Researcher: A tyrosine stands out among the leucines of a long helix in our target, a thioredoxin family protein from Maribellus. A three-helix minibinder of 70 residues is designed to cover it.

The target sequence is MIVAKNEIVSAKLENLQNKYLLEILDNSFQFNPEMRLSTVYEDTLSFIDILSKEPKLIFYFSGLTCESCVQSELLRLKGKSKDIDSDNIILLVAYENIRSLFLMCRSNEVNYPAYIILEDSFGLNADAQHLPYYFVADDYLWMKDFFAIDQNTPEITDKYLEIIFSKYFQ

The starting binder is MSRSGRRYRRAARRWADRVAEDFGISEEEAIDPLEELLESRLGGSPLSPRARRIADEARRFLEEYERENR

The two are predicted to dock like this:
Amino acid sequence: MIVAKNEIVSAKLENLQNKYLLEILDNSFQFNPEMRLSTVYEDTLSFIDILSKEPKLIFYFSGLTCESCVQSELLRLKGKSKDIDSDNIILLVAYENIRSLFLMCRSNEVNYPAYIILEDSFGLNADAQHLPYYFVADDYLWMKDFFAIDQNTPEITDKYLEIIFSKYFQ
Amino acid sequence: MSRSGRRYRRAARRWADRVAEDFGISEEEAIDPLEELLESRLGGSPLSPRARRIADEARRFLEEYERENR
Repeated sequence: MIVAKNEIVSAKLENLQNKYLLEILDNSFQFNPEMRLSTVYEDTLSFIDILSKEPKLIFYFSGLTCESCVQSELLRLKGKSKDIDSDNIILLVAYENIRSLFLMCRSNEVNYPAYIILEDSFGLNADAQHLPYYFVADDYLWMKDFFAIDQNTPEITDKYLEIIFSKYFQ
Repeated sequence: MSRSGRRYRRAARRWADRVAEDFGISEEEAIDPLEELLESRLGGSPLSPRARRIADEARRFLEEYERENR
């Protein structure tokens, strides 16, 4: 009888539906070039300053993102990016303060450029749900290849990263 | 969660209910087509008939959602 397992099936279905809709809705977005960022050394800059004509893969998360989810994804990203120039990958984090970013980077041995957003968020639908995500950006400032991360489907995340690295960084 | 986030989730739930009701499939039966849709967005693979029908309903739903929340 499948009724006894409805709660597990319902939760998985809701996650997949949510991810599908978000990846359509949030994939149409123009960035504010003047969004204020900070480094761990307290240098402030604008979002356009971290971009170039070369595409960047951006991993975004916030202080409300589950810590184990972030750690698992950083491990996945490290494993998938061994042959990729670390300057092609950027961590963009909505933390309350720079010290939290520094500690996260040190404890996870992060070697990508990492910045704290000095504003609340981009205002995406995924942001209203405090979800982590990937996207690609360059100095045209349009969202490309938005991907809402769901840790219950890690095989899809692996495929996304493989496709992105092949598409932009080969 | 913000007010717009709660509005979005209620609307997405209405989409899920409509898919289950209109196509006569259980929630369990919808999982494989949705995973197919997610993977198709990455690689552009052809969709099965069931996944295509679910995608068509999602597009219709999103058009309605955006119209109602302008």

How do they meet?

Modeller: The binder's second helix runs past that tyrosine, Tyr20, while its first and third helices reach the target's Leu21 and Leu25. All the structures and outcomes here are computed, with binding judged from the scored interfaces of predicted complexes and never measured. Each step mutates the parent, meaning the best design up to that point.

Researcher: What happens with Y8F and E68R together?

Modeller: The modelled interface improves greatly. In the first helix, Tyr8 lies against the target's Leu21, Leu22 and Leu25, and Phe8 keeps Leu21 and Leu22. Dropping the hydroxyl plausibly suits such a greasy patch. Position 68, in the third helix, makes no lasting contact as either residue, though this step alone cannot divide the credit. Both mutations enter the parent.

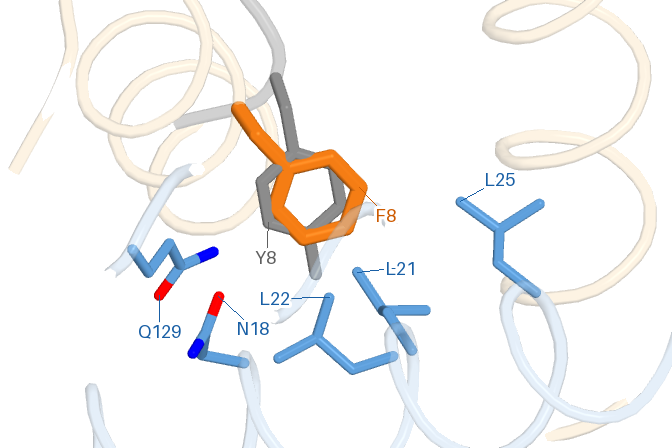
Y8F near the target's Leu21, Leu22 and Leu25, with the old side chain gray, the new one orange and target residues blue. In every panel, a dashed line is a polar contact in that particular model; the description keeps to bonds found in a majority of the models.

Researcher: And F8Y, which restores the tyrosine but keeps Arg68?

Modeller: It is predicted to weaken binding sharply. Tyr8 hydrogen-bonds to the backbone of the target's Leu22 and touches Leu25 and Gln129, but leaves Leu21. The binder's Met1 also loses its backbone hydrogen bond to the target's His130. Since only position 8 changes, this supports phenylalanine as the source of the earlier gain, and it stays.

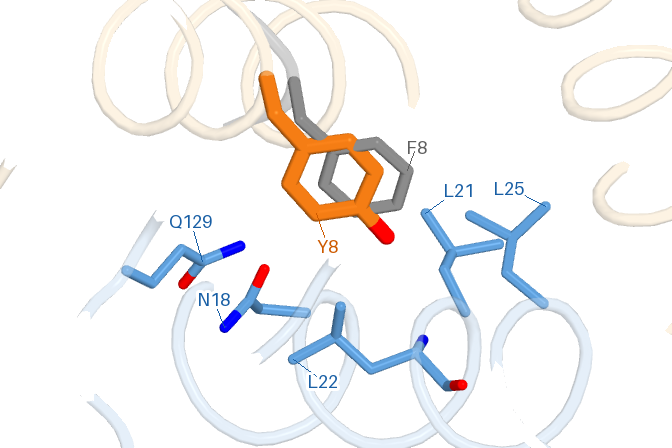
F8Y beside the target's Leu21, Leu22, Leu25 and Gln129.

Researcher: How do G5S and R41Q fare?

Modeller: The pair is far inferior by the score. Arg41, in the second helix, rests on the target's Tyr20 and holds Glu23 through a salt bridge and a backbone hydrogen bond. Neutral Gln41 still reaches both residues but cannot pair charges. In the first helix, Ser5 presses closer than glycine to the target's Ala128 and Gln129, while the binder's first two residues lose their backbone bonds to that region. Either mutation could be responsible, and neither is kept.

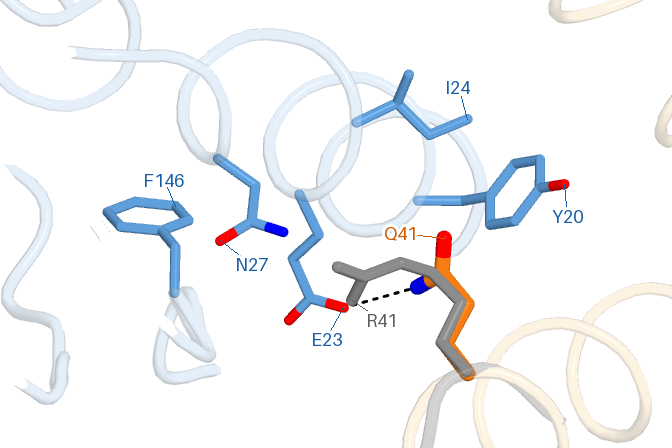
R41Q with the target's Tyr20 and Glu23.

Researcher: What about R9W with E35D?

Modeller: That variant underperforms badly in silico, and the prediction finds no reliable placement for it. In the parent, Arg9 of the first helix forms a salt bridge with the target's Glu14 and hydrogen bonds with Asn15 and Gln129. Glu35 of the second helix pairs with the target's Lys12. Tryptophan probably cannot replace that polar network, and the shorter aspartate may fall short of the lysine.

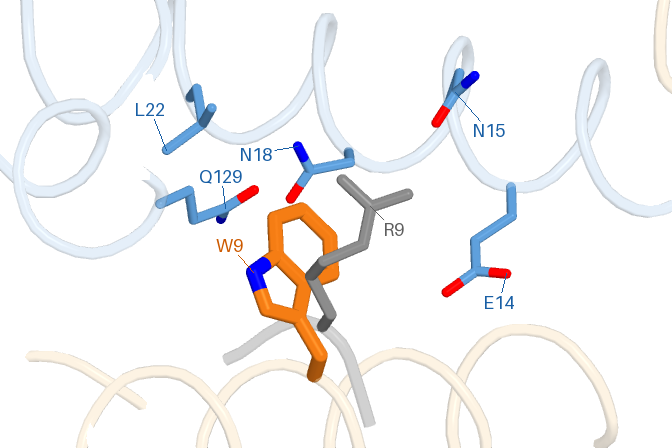
R9W laid onto the parent's pose, near the target's Glu14, Asn15 and Gln129.

Researcher: Suppose we make A12P and A30E.

Modeller: The modelled interface deteriorates severely, leaving no trustworthy arrangement to inspect. The parent's Ala12 grazes the target's Gln17 and Leu21, and its Ala30 grazes Leu13. Proline may disrupt the first helix, while glutamate on the second would bring a charge up to a leucine. Their effects cannot be separated, and both alanines remain.

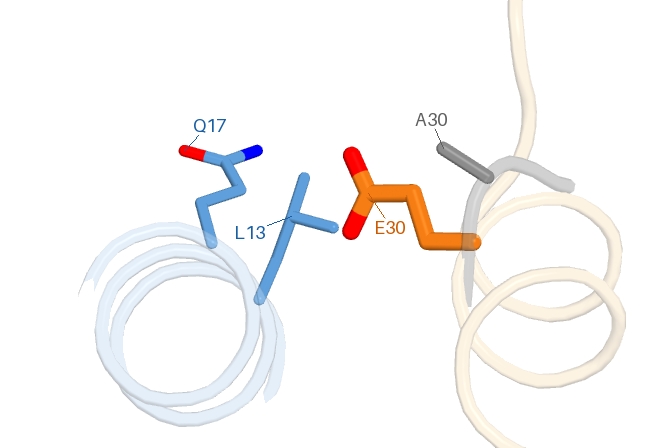
A30E superimposed on the parent's pose, by the target's Leu13 and Gln17.

Researcher: Where do M1T and L62F lead?

Modeller: To much weaker predicted binding. Leu62, in the third helix, nestles against the target's Leu21 and Ile24, whereas Phe62 trades them for Leu25, perhaps because the ring fits poorly in the leucine's place. At the binder's tip, Thr1 keeps the target's Gln129 but lacks the backbone bond that Met1 makes to His130. Both sites lose something, so the blame is unresolved.

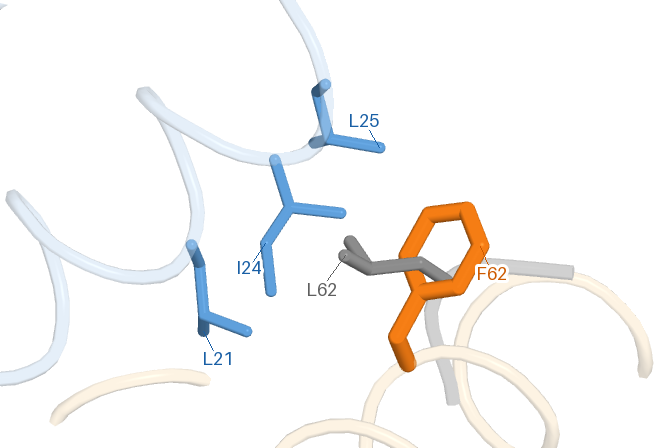
L62F among the target's Leu21, Ile24 and Leu25.

Researcher: What does F8W do?

Modeller: It is markedly inferior by the score. Trp8 keeps the target's Leu21 and Leu22, adds Leu25 and hydrogen-bonds to Asn18, so its own contacts do not explain the result. As with tyrosine, however, the bond from the binder's Met1 to the target's His130 disappears. My inference is that either larger ring unsettles the start of the binder.

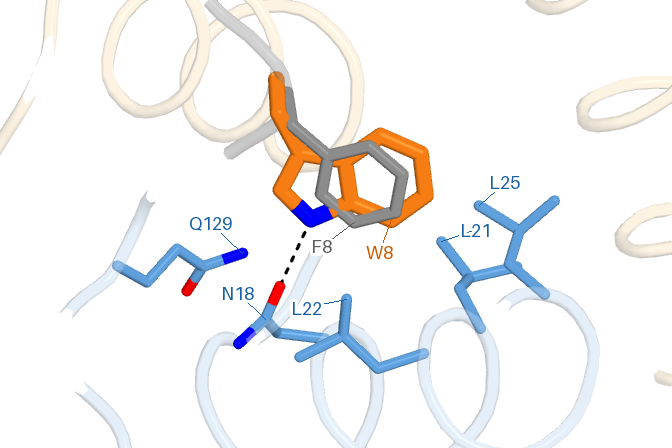
F8W next to the target's Asn18, Leu21, Leu22 and Leu25.

Researcher: And E27L with L42I, both in the second helix?

Modeller: Together they outperform the parent in silico. Leu27 gives up the glutamate's hydrogen bond to the target's Ser10 but stays against Leu13, a natural partner for a nonpolar side chain. Ile42 retains the target's Phe147 and Tyr160 and exchanges Lys159 for Ile163. Better hydrophobic matching at either end of the helix could account for it. Both are carried forward.

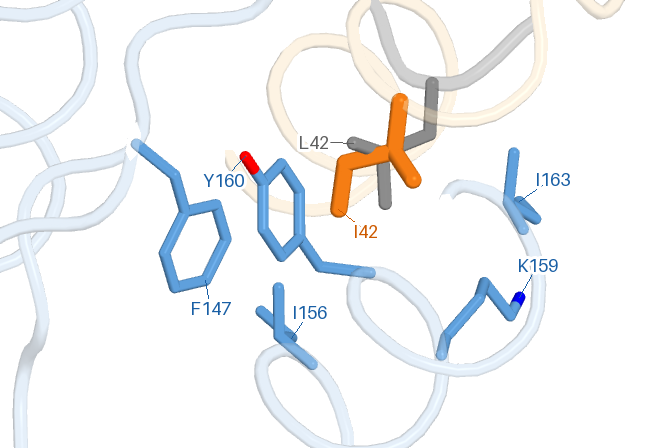
L42I with the target's Phe147, Lys159, Tyr160 and Ile163.

Researcher: From that parent, how do L38P and I42F turn out?

Modeller: They are predicted to weaken binding drastically, and no dependable complex emerges. The parent's Leu38 sits among the target's Leu16, Lys19, Tyr20 and Ile156, a helical turn away from Ile42. Proline would likely remove that packing and distort the second helix, while phenylalanine might crowd the neighbouring patch. Neither is tested alone here.

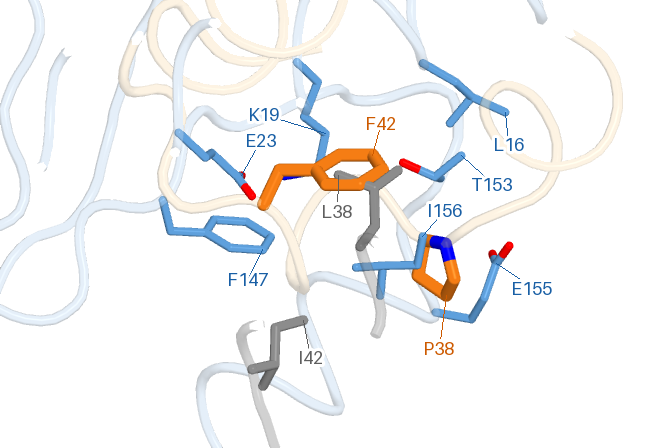
L38P and I42F overlaid on the parent's pose, near the target's Leu16, Lys19, Phe147 and Ile156.

Researcher: What is the result of L34Y?

Modeller: The modelled interface improves. Midway along the second helix, Leu34 touches the target's Leu16 and Gln17, while Tyr34 spans Leu13 and Gln17. The binder's Ala30 also settles against Leu13, although its Trp15 leaves Gln17. A broad ring with a polar tip may suit this partly greasy, partly polar surface. Tyr34 joins the parent.

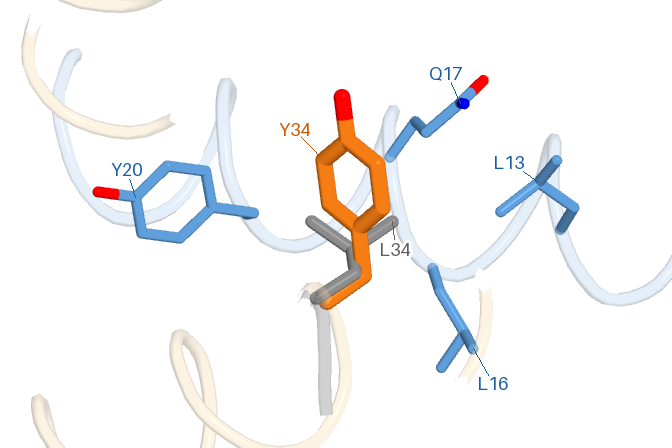
L34Y alongside the target's Leu13, Leu16 and Gln17.

Researcher: Take L27M with L38D.

Modeller: That combination underperforms heavily in silico, with no credible docking. In the current parent, Leu27 only skims the target around Val9 and Leu13, so methionine looks like the milder change. Aspartate at 38 would put a short, charged side chain where leucine meets the target's Leu16, Tyr20 and Ile156. I suspect the cost of burying that charge, but the pair does not prove it.

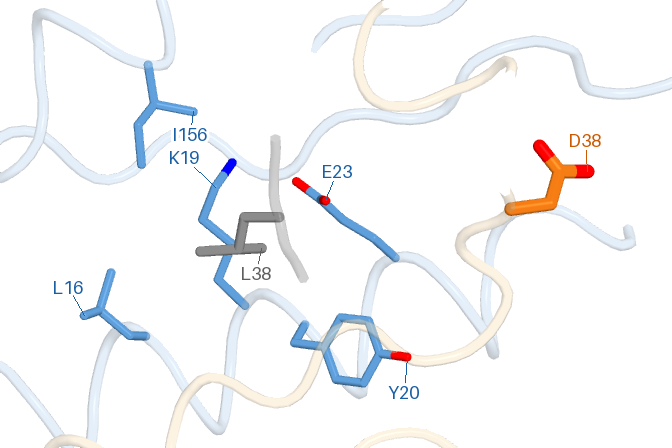
L38D placed on the parent's pose, among the target's Leu16, Lys19, Tyr20 and Ile156.

Researcher: And if L27M comes with G43S instead?

Modeller: The design is inferior by the score, though less severely. Met27 reaches the target's Lys12, Leu13 and Leu16, while Ser43, like the glycine, just brushes Ile163. The binder moves on the target, its Arg9 losing Gln129 and its Ala30 losing Leu13. More contact at one position evidently need not help the whole. Since methionine still allows docking here, Asp38 is the likelier culprit in the previous step.

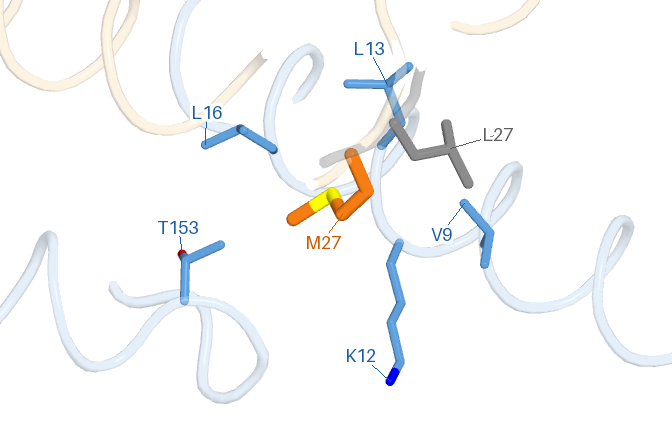
L27M near the target's Lys12, Leu13 and Leu16, with the parent laid onto the variant's pose.

Researcher: How about L37M and I42R?

Modeller: They are expected to weaken binding. In the second helix, Met37 keeps the leucine's contact with the target's Tyr20 and adds Ile24. Arg42 holds only Ile163, giving up Phe147 and Tyr160, and the binder's Ala30 and Tyr34 come away from Leu13. A charged group seems ill suited to the aromatic patch, although the methionine may contribute. The parent stands.

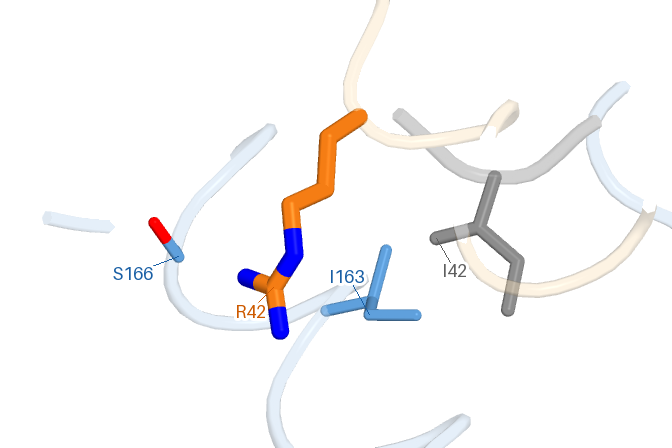
I42R by the target's Ile163 and Ser166, with the parent superimposed on the variant's pose.

Researcher: What comes of L38M with R41A?

Modeller: The modelled interface deteriorates substantially. Met38 keeps the target's Ile156 but leaves Leu16, Lys19 and Tyr20 for Phe147, Lys159 and Tyr160. Ala41 is too short to maintain the arginine's hold on Tyr20 and Glu23, and the binder's Glu35 loses its salt bridge to Lys12. Together the mutations seem to loosen the grip on the target's long helix.

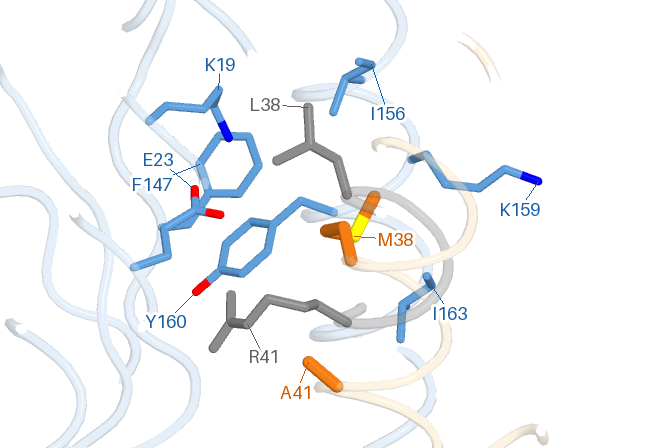
L38M and R41A with the target's Lys19, Glu23, Phe147, Ile156 and Tyr160.

Researcher: And L38W on its own?

Modeller: It greatly underperforms the parent in silico. Trp38 retains the target's Lys19 and Ile156 and gains Phe147, but loses Leu16 and Tyr20. Its binder neighbours suffer too, as Glu35 parts from Lys12 and Arg41 from Tyr20. With the other substitutions here, this suggests that the site needs leucine's shape as well as its hydrophobicity.

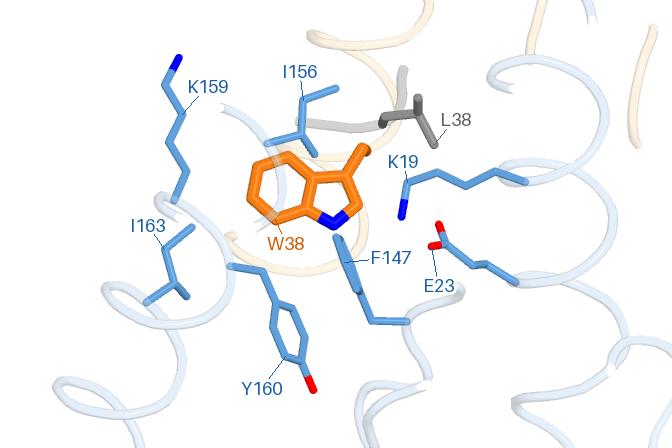
L38W against the target's Lys19, Phe147 and Ile156.

Researcher: What does F61G do in the third helix?

Modeller: Predicted binding weakens considerably. Phe61 leans on the target's Leu21, whereas glycine makes no persistent contact. The binder repositions, and its Arg9, Ala30 and Ile31 lose the target's Gln129, Leu13 and Lys12 respectively. The ring probably braces the binder as well as covering Leu21, and glycine is also a poor helix former.

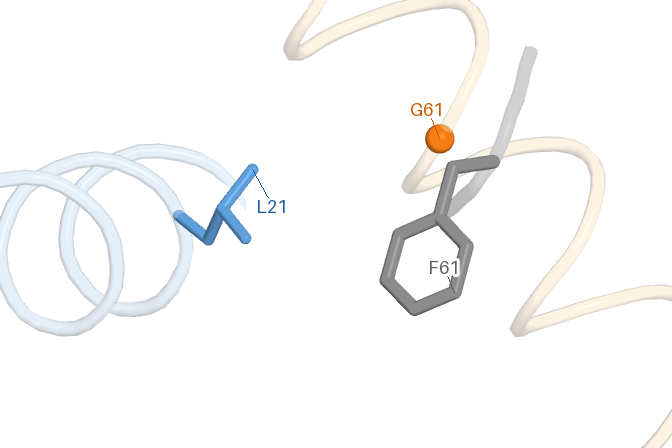
F61G opposite the target's Leu21.

Researcher: Which design is best overall?

Modeller: The one carrying Y8F, E27L, L34Y, L42I and E68R. It is far superior to the start by the score, and its interface is predicted with confidence.

Its sequence is MSRSGRRFRRAARRWADRVAEDFGISLEEAIDPYEELLESRIGGSPLSPRARRIADEARRFLEEYERRNR

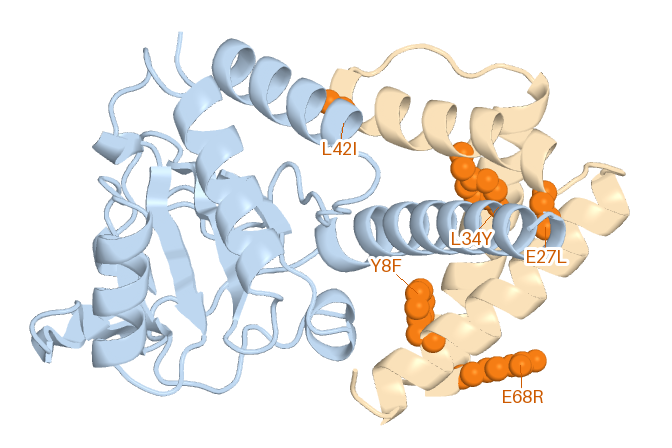
The whole final complex, with the target pale blue, the binder pale orange and side chains that differ from the start as orange spheres.

Researcher: So what does this target want from a binder?

Modeller: The predictions favor closely fitted hydrophobic side chains along its long helix. That means phenylalanines at binder positions 8 and 61 and leucine at 62 around the target's Leu21, leucine at 38 between Leu16, Tyr20 and Ile156, and tyrosine at 34 across Leu13 and Gln17. Leucine at 27 and isoleucine at 42, the latter facing Phe147, Tyr160 and Ile163, are favored as a pair.

Around that core, the models favor keeping long charged side chains, with the binder's Arg9, Glu35 and Arg41 meeting the target's Glu14, Lys12 and Glu23, although that evidence comes from paired mutations. They disfavor tyrosine or tryptophan at 8, tryptophan at 38 and glycine at 61, even where new contacts appear. Less directly, they argue against prolines within the helices and charges aimed at the greasy patches.